Student: The target is a DUF4440 domain-containing protein from the Terrabacteria group: MADTELLNELLAVERQGWDSLCDSTGADFYGALMTGDAVMVLANGMVLDRPGVVAALKDSPPWRTYEIRDPRLVDVGVHSKILVYTGVAYREAPAPAFTGLMSSVYLRAGGEWKLALYQQTQLTD

The starting binder is: SLVEELMEVVERADDVNSRVLIALQSFFRKATPEEKREGVAALKRRVPLLFRRLKERVERLRGGGIIVSIPDEDVELIQSA

Predicted complex (target, then binder):
Amino acid sequence: MADTELLNELLAVERQGWDSLCDSTGADFYGALMTGDAVMVLANGMVLDRPGVVAALKDSPPWRTYEIRDPRLVDVGVHSKILVYTGVAYREAPAPAFTGLMSSVYLRAGGEWKLALYQQTQLTD
Amino acid sequence: SLVEELMEVVERADDVNSRVLIALQSFFRKATPEEKREGVAALKRRVPLLFRRLKERVERLRGGGIIVSIPDEDVELIQSA
Repeated sequence: MADTELLNELLAVERQGWDSLCDSTGADFYGALMTGDAVMVLANGMVLDRPGVVAALKDSPPWRTYEIRDPRLVDVGVHSKILVYTGVAYREAPAPAFTGLMSSVYLRAGGEWKLALYQQTQLTD
Repeated sequence: SLVEELMEVVERADDVNSRVLIALQSFFRKATPEEKREGVAALKRRVPLLFRRLKERVERLRGGGIIVSIPDEDVELIQSA
């Protein structure tokens, strides 16, 4: 099914982003992925534009690993999709250091997927 | 010095904004334990009102944004000062 293939395609991009947060390459990755007017709306109350995200990620401590749970797509147009999932991030402890509902708005431009919005709603236990 | 680099950002700030929080993350990522203590002491001494507001805001940096975060021990250093 085309919807399943599209979901897997966008999950691959999302995983590359999480991988970049684990191996300290996030500034380069998100600097290239984000559109010029894209923002991240973070669970900690910050709203960062692309230069702010790049600056923040240069010295962000790497995550040990992550999980992506229960992904789905919201169809907003031929060239626009929203990937919604539960993201889980781990430091050294076995319990997660972050669990949140994630929304990534992707735009298809020039044969590539670009990130227009990255939004987090943190889940507390 | 790392402490003076932090102070250049913080002393120009009117409030705890994203620039201040990003500068704080960078400082704690790079600083030695002595520099961390020196930096926190400088915040308390040179920008006491902003430091008080920082203590209120920094609890949300304990990994809660995945993009901007400060390790728990560094948050505790700020809170105990």

Tutor: All the structures and outcomes here are computed, and none is confirmed by experiment.

Student: What is the predicted impact of I22→Y on binding strength?

Tutor: Predicted binding decreases. I22, in the binder's second helix, rests against the target's helical residues A55 and A56. With tyrosine, the binder cannot be placed reliably. The ring may be too bulky for such a close fit.

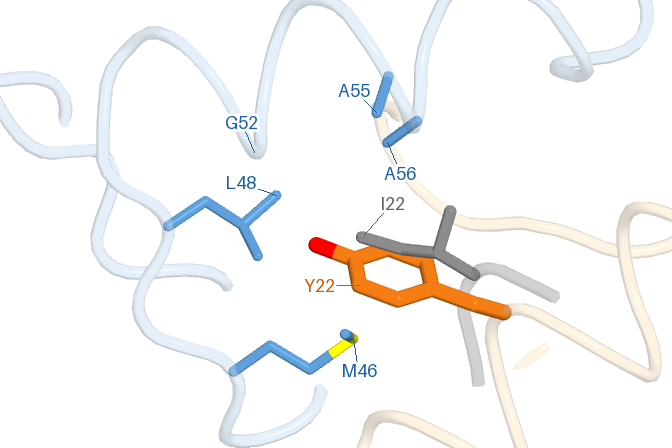
I22→Y near target G52, A55 and A56, with the old side chain gray, the new one orange and target residues blue. Only one of the repeated predictions is pictured each time, with dashes for its possible hydrogen bonds; the text goes by what most predictions agree on, which may be fewer bonds.

Student: Is the target expected to be bound less tightly after I66→F?

Tutor: No, far more tightly in the prediction. In the binder's loop, isoleucine touches target W18, W63, F98 and Y118. Phenylalanine keeps these and adds target L21 and Q120, though a backbone hydrogen bond to W63 goes. Its ring plausibly fills this aromatic pocket better. This mutant becomes the best design so far.

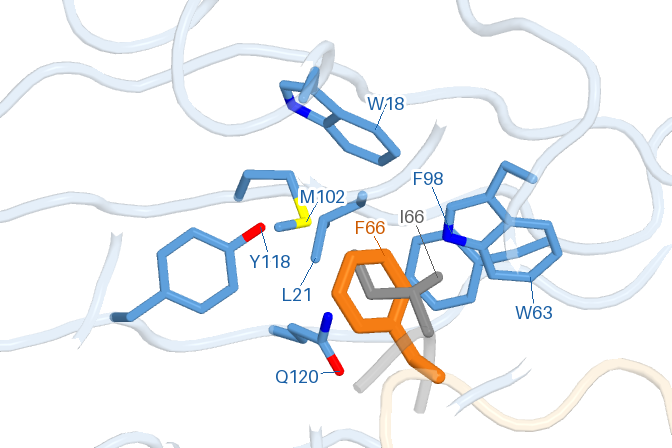
I66→F among target W18, W63, F98 and Y118.

Student: True or false: L21→F with V68→R would cost some predicted binding.

Tutor: True, and the predicted loss is large. Binder L21, in the second helix, and V68, in the loop, both lie against target M46. The mutant has no trustworthy placement. Bulk or charge beside that methionine could be responsible, but the two mutations cannot be separated.

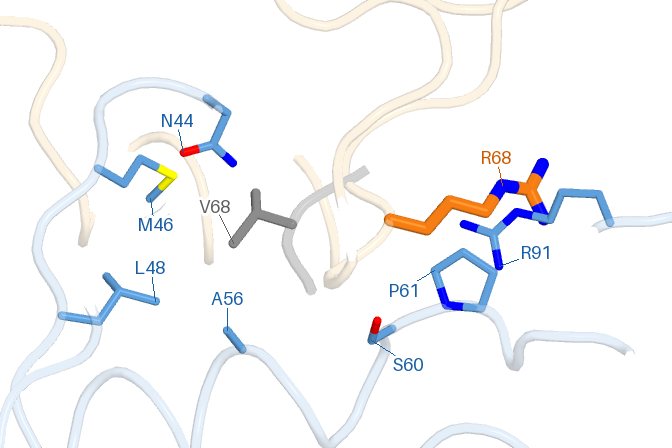
V68→R, overlaid on the earlier design's pose, near target N44, M46 and S60.

Student: Weaker or stronger in the model: the binder with L21→A and L61→M?

Tutor: Weaker, as modelled. Alanine still reaches target M46, while position 61, in the binder's fourth helix, shifts from target N44 to M46. Binder R57 loses its hydrogen bond to the N44 backbone, though binder V68 gains a bond to N44. This pair alone cannot show which mutation matters.

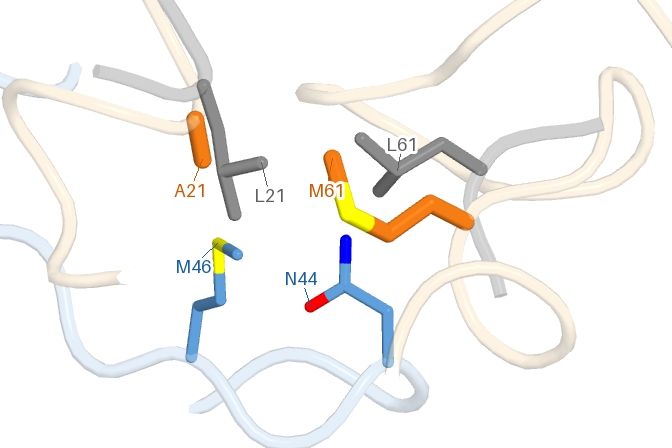
L61→M and L21→A beside target N44 and M46.

Student: Does G63→Y with F66→L leave predicted binding intact?

Tutor: No, it is predicted to impair binding. In the binder's loop, G63 makes a backbone hydrogen bond to target R91, whereas tyrosine only grazes target A97 and Q122. Leucine at 66 stays in the pocket and regains the backbone bond to target W63, but loses Y118 and Q120. Either mutation could contribute.

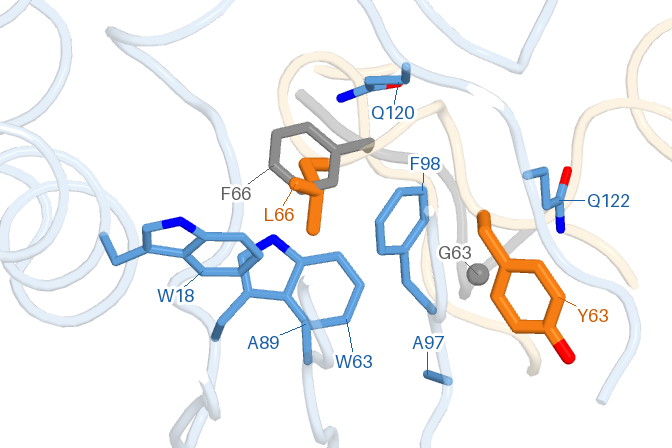
F66→L and G63→Y with target W18, W63, A97, F98 and Q122.

Student: Would swapping the best design so far for the L21→M mutant be an improvement?

Tutor: No, a predicted setback. Methionine touches target M46 as leucine does, but binder R57 loses its bond to target N44, and binder S69 leaves target P61. Leucine's branched shape may seat the helix better than a flexible chain.

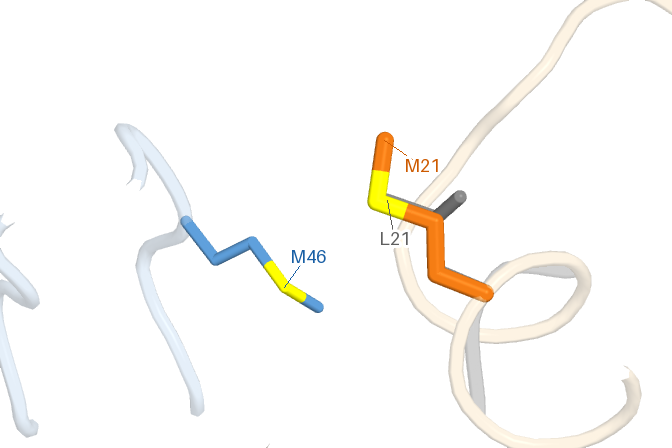
L21→M beside target M46.

Student: How does L21→K affect computed binding strength?

Tutor: Computed binding falls. Lysine still meets target M46, but hydrogen bonds from binder R29, R57 and G63 to target D59, N44 and R91, respectively, disappear. A charged group probably suits this nonpolar contact less well.

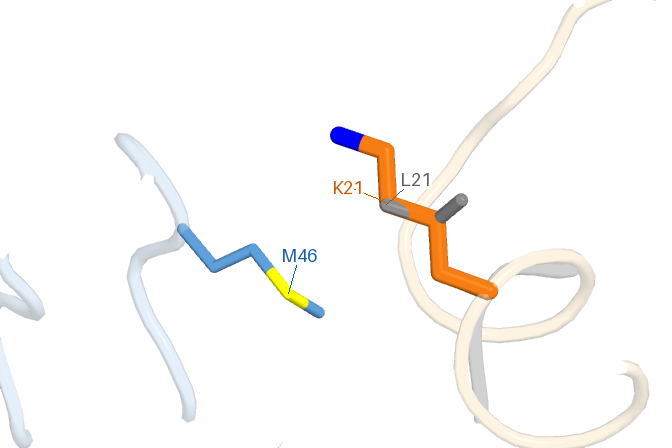
L21→K beside target M46.

Student: Should we expect a looser hold on the target after L21→A alone?

Tutor: Yes, the predicted hold is looser, even without L61→M. Alanine remains against target M46, but binder R57 and L61 lose target N44 and the loop's contacts shift. A methyl group presumably covers too little of the methionine.

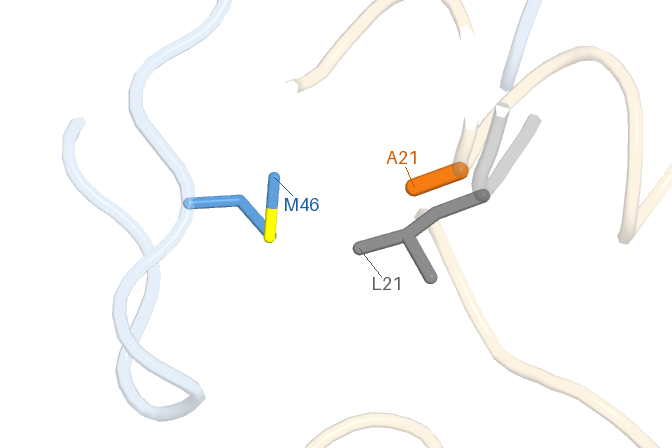
L21→A beside target M46.

Student: True or false: I22→F would sacrifice some modelled binding.

Tutor: True, modelled binding drops sharply. Phenylalanine keeps isoleucine's contacts with target G52, A55 and A56 and even adds L48, yet binder R29 and R57 lose hydrogen bonds to the target's backbone. As with tyrosine, a ring may be too large to let the helices settle together. Touching more residues need not mean fitting better.

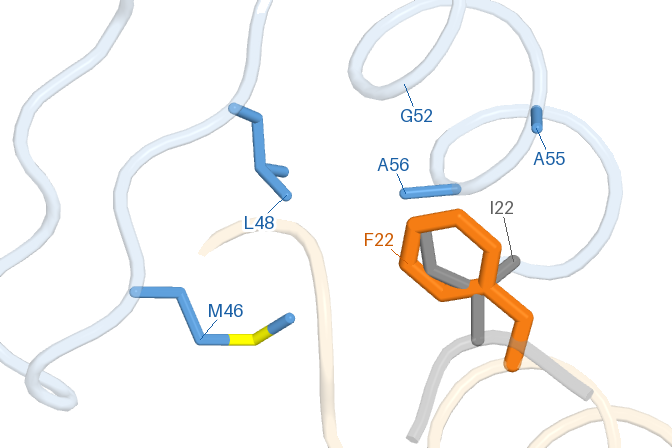
I22→F near target L48, G52, A55 and A56.

Student: With R60→L and I67→Y, is predicted binding weaker or stronger?

Tutor: Stronger, by prediction. In the binder's fourth helix, R60 leans on target N44; leucine bonds to N44 through its backbone and lies against target M46. In the loop, tyrosine keeps isoleucine's contacts with target M40, L42 and L57, adds L21 and W63, and trades a backbone bond to target S60 for a hydrogen bond to Y118. A ring tipped with a hydroxyl seems suited to this largely nonpolar pocket, though either mutation may contribute. Both join F66 in the best design so far.

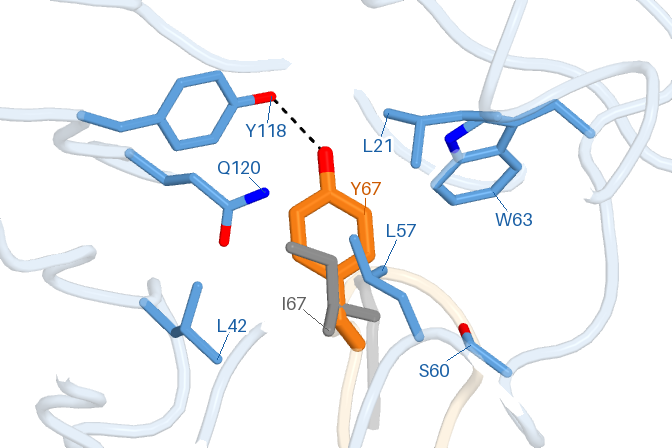
I67→Y among target L21, L42, L57, W63 and Y118.

Student: Does modelled binding survive Q25→V intact?

Tutor: No, modelled binding is badly impaired. Q25, in the binder's second helix, hydrogen-bonds to the backbone of target A56 and touches D59. Valine is short and nonpolar and finds no lasting partner. Binder Y67 also loses its bond to target Y118, suggesting that the glutamine helps position the wider interface.

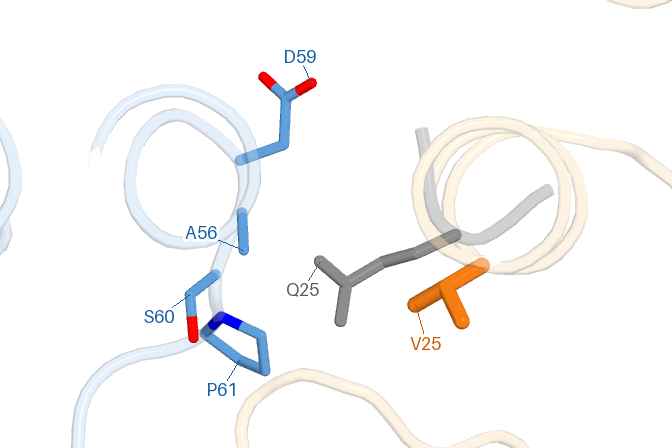
Q25→V near target A56, D59, S60 and P61.

Student: Would adopting F66→L on its own improve the best design so far?

Tutor: No, it is a computed step backward. In this design, which carries Y67, binder F66 lies against target A43, N44 and Q122 instead of its earlier aromatic partners. Leucine touches only target F98. The salt bridge from binder K30 to target D59 also goes, as does the contact of binder Y67 with target W63, so the cost may be spread out.

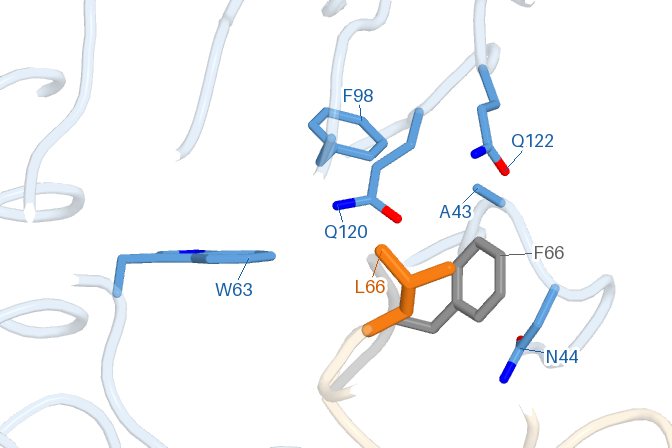
F66→L near target A43, N44, F98 and Q122.

Student: What does S18→E do to predicted binding strength?

Tutor: Predicted binding is about the same. S18, in the binder's second helix, just brushes target M46, V47 and L48. Glutamate rests against M46 and L48 but gains no charged partner, which may be why it adds little. Serine stays.

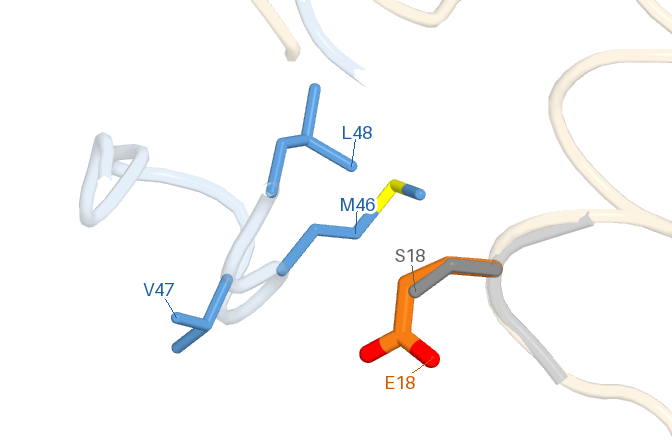
S18→E beside target M46, V47 and L48.

Student: Is the target predicted to be held less tightly after S18→Y with Q25→T?

Tutor: Yes, far less tightly in the model. Tyrosine reaches target L48, D49 and G52 and hydrogen-bonds to D49. Threonine, however, loses glutamine's hold on target A56 and D59, and binder Y67 again loses its bond to target Y118. The resemblance to Q25→V points toward position 25, although this pair cannot prove it.

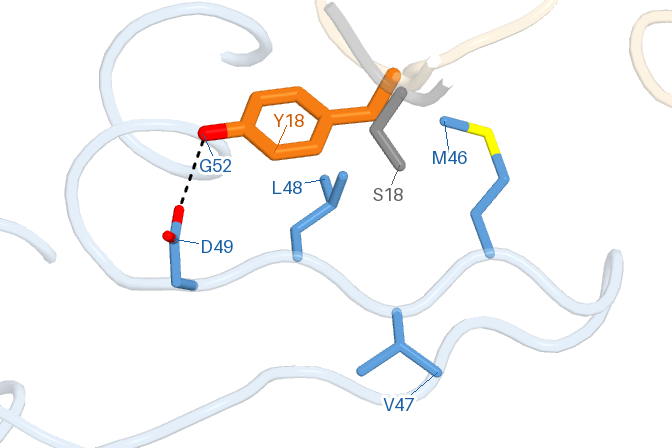
S18→Y near target L48, D49 and G52.

Student: True or false: F66→G would cost the binder some expected binding.

Tutor: False; it is expected to gain binding. Glycine gives up the ring's contacts with target A43, N44 and Q122 and only skims S60, P61, W63 and R91. Binder L60 gains packing against target N44, but the contacts do not really explain the result. Perhaps, with Y67 in the pocket, the loop benefits from a flexibility that neither phenylalanine nor leucine allows. G66 is carried forward with L60 and Y67.

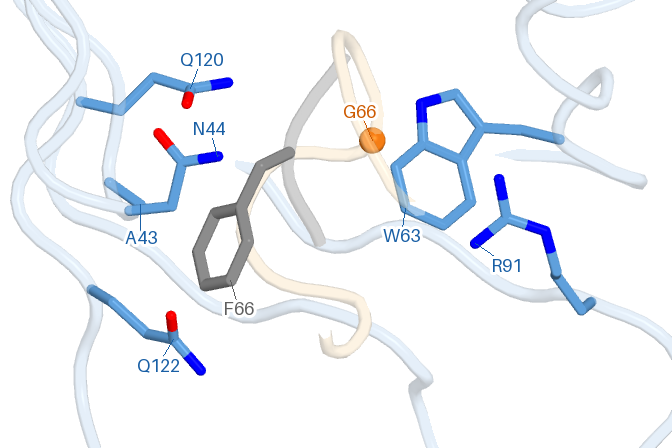
F66→G near target A43, N44, W63, R91 and Q122.

Student: Weaker or stronger, as computed: the binder with S69→N?

Tutor: Computed binding is weaker. This binder loop serine hardly meets target P61. Asparagine presses against it, but binder L60 loses its backbone bond to target N44. The larger side chain may nudge the binder out of position.

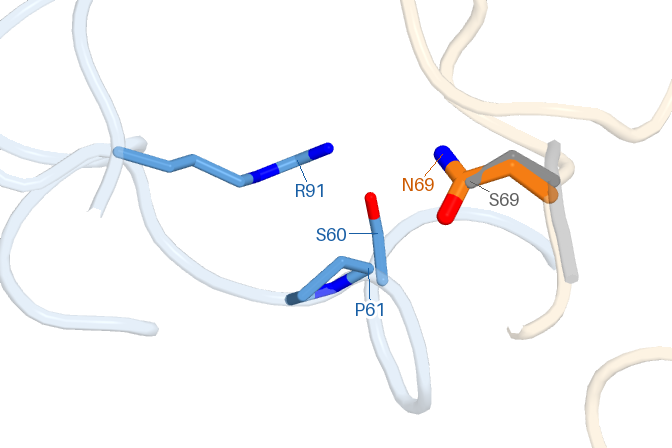
S69→N near target S60, P61 and R91.

Student: Does Y67→I preserve predicted binding?

Tutor: No, predicted binding suffers. Isoleucine keeps target L42 and L57 and restores the backbone bond to S60, but no longer reaches target L21, M40 or Y118. Backbone bonds from binder L60 to target N44 and binder G65 to target Q120 also vanish. This single mutation supports a role for tyrosine itself, probably in filling the pocket, since its hydrogen bond to Y118 is already absent in the G66 design.

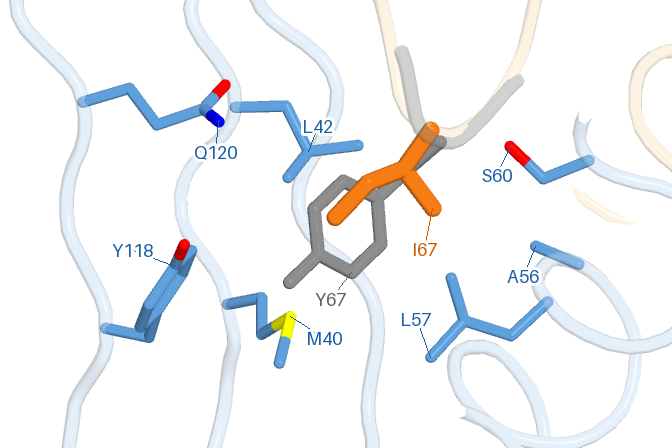
Y67→I among target M40, L42, L57 and Y118.

Student: Which design is best overall?

Tutor: The one with R60→L, I66→G and I67→Y relative to the start. Its predicted binding is far better, and its interface is modelled with confidence: SLVEELMEVVERADDVNSRVLIALQSFFRKATPEEKREGVAALKRRVPLLFRRLKERVELLRGGGGYVSIPDEDVELIQSA

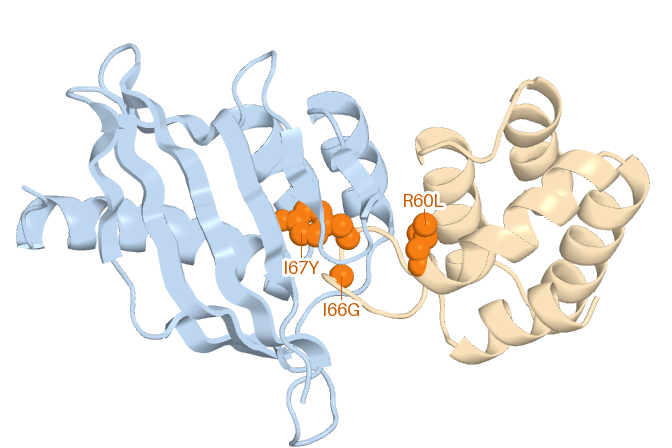
The final complex, with the target pale blue, the binder pale orange and side chains that differ from the start as orange spheres.

Student: What does this target want from a binder?

Tutor: The predictions favor an aromatic ring on the binder's loop reaching toward target L21 and Y118, best supplied here by Y67. Position 66 depends on its neighbors: phenylalanine beats isoleucine alongside R60 and I67, but glycine does best alongside L60 and Y67.

Around target M46, they favor nonpolar cover from binder L21, L60 and V68, with backbone bonds to target N44, though L60 and V68 are never tested alone. Against the target's helix, they favor compact I22 and the long, polar Q25, while binder S26 and K30 pair with target D59.

They disfavor rings at binder position 22, alanine, methionine or lysine at 21, short branched side chains at 25, and asparagine at 69. Position 18 tolerates glutamate without a predicted gain.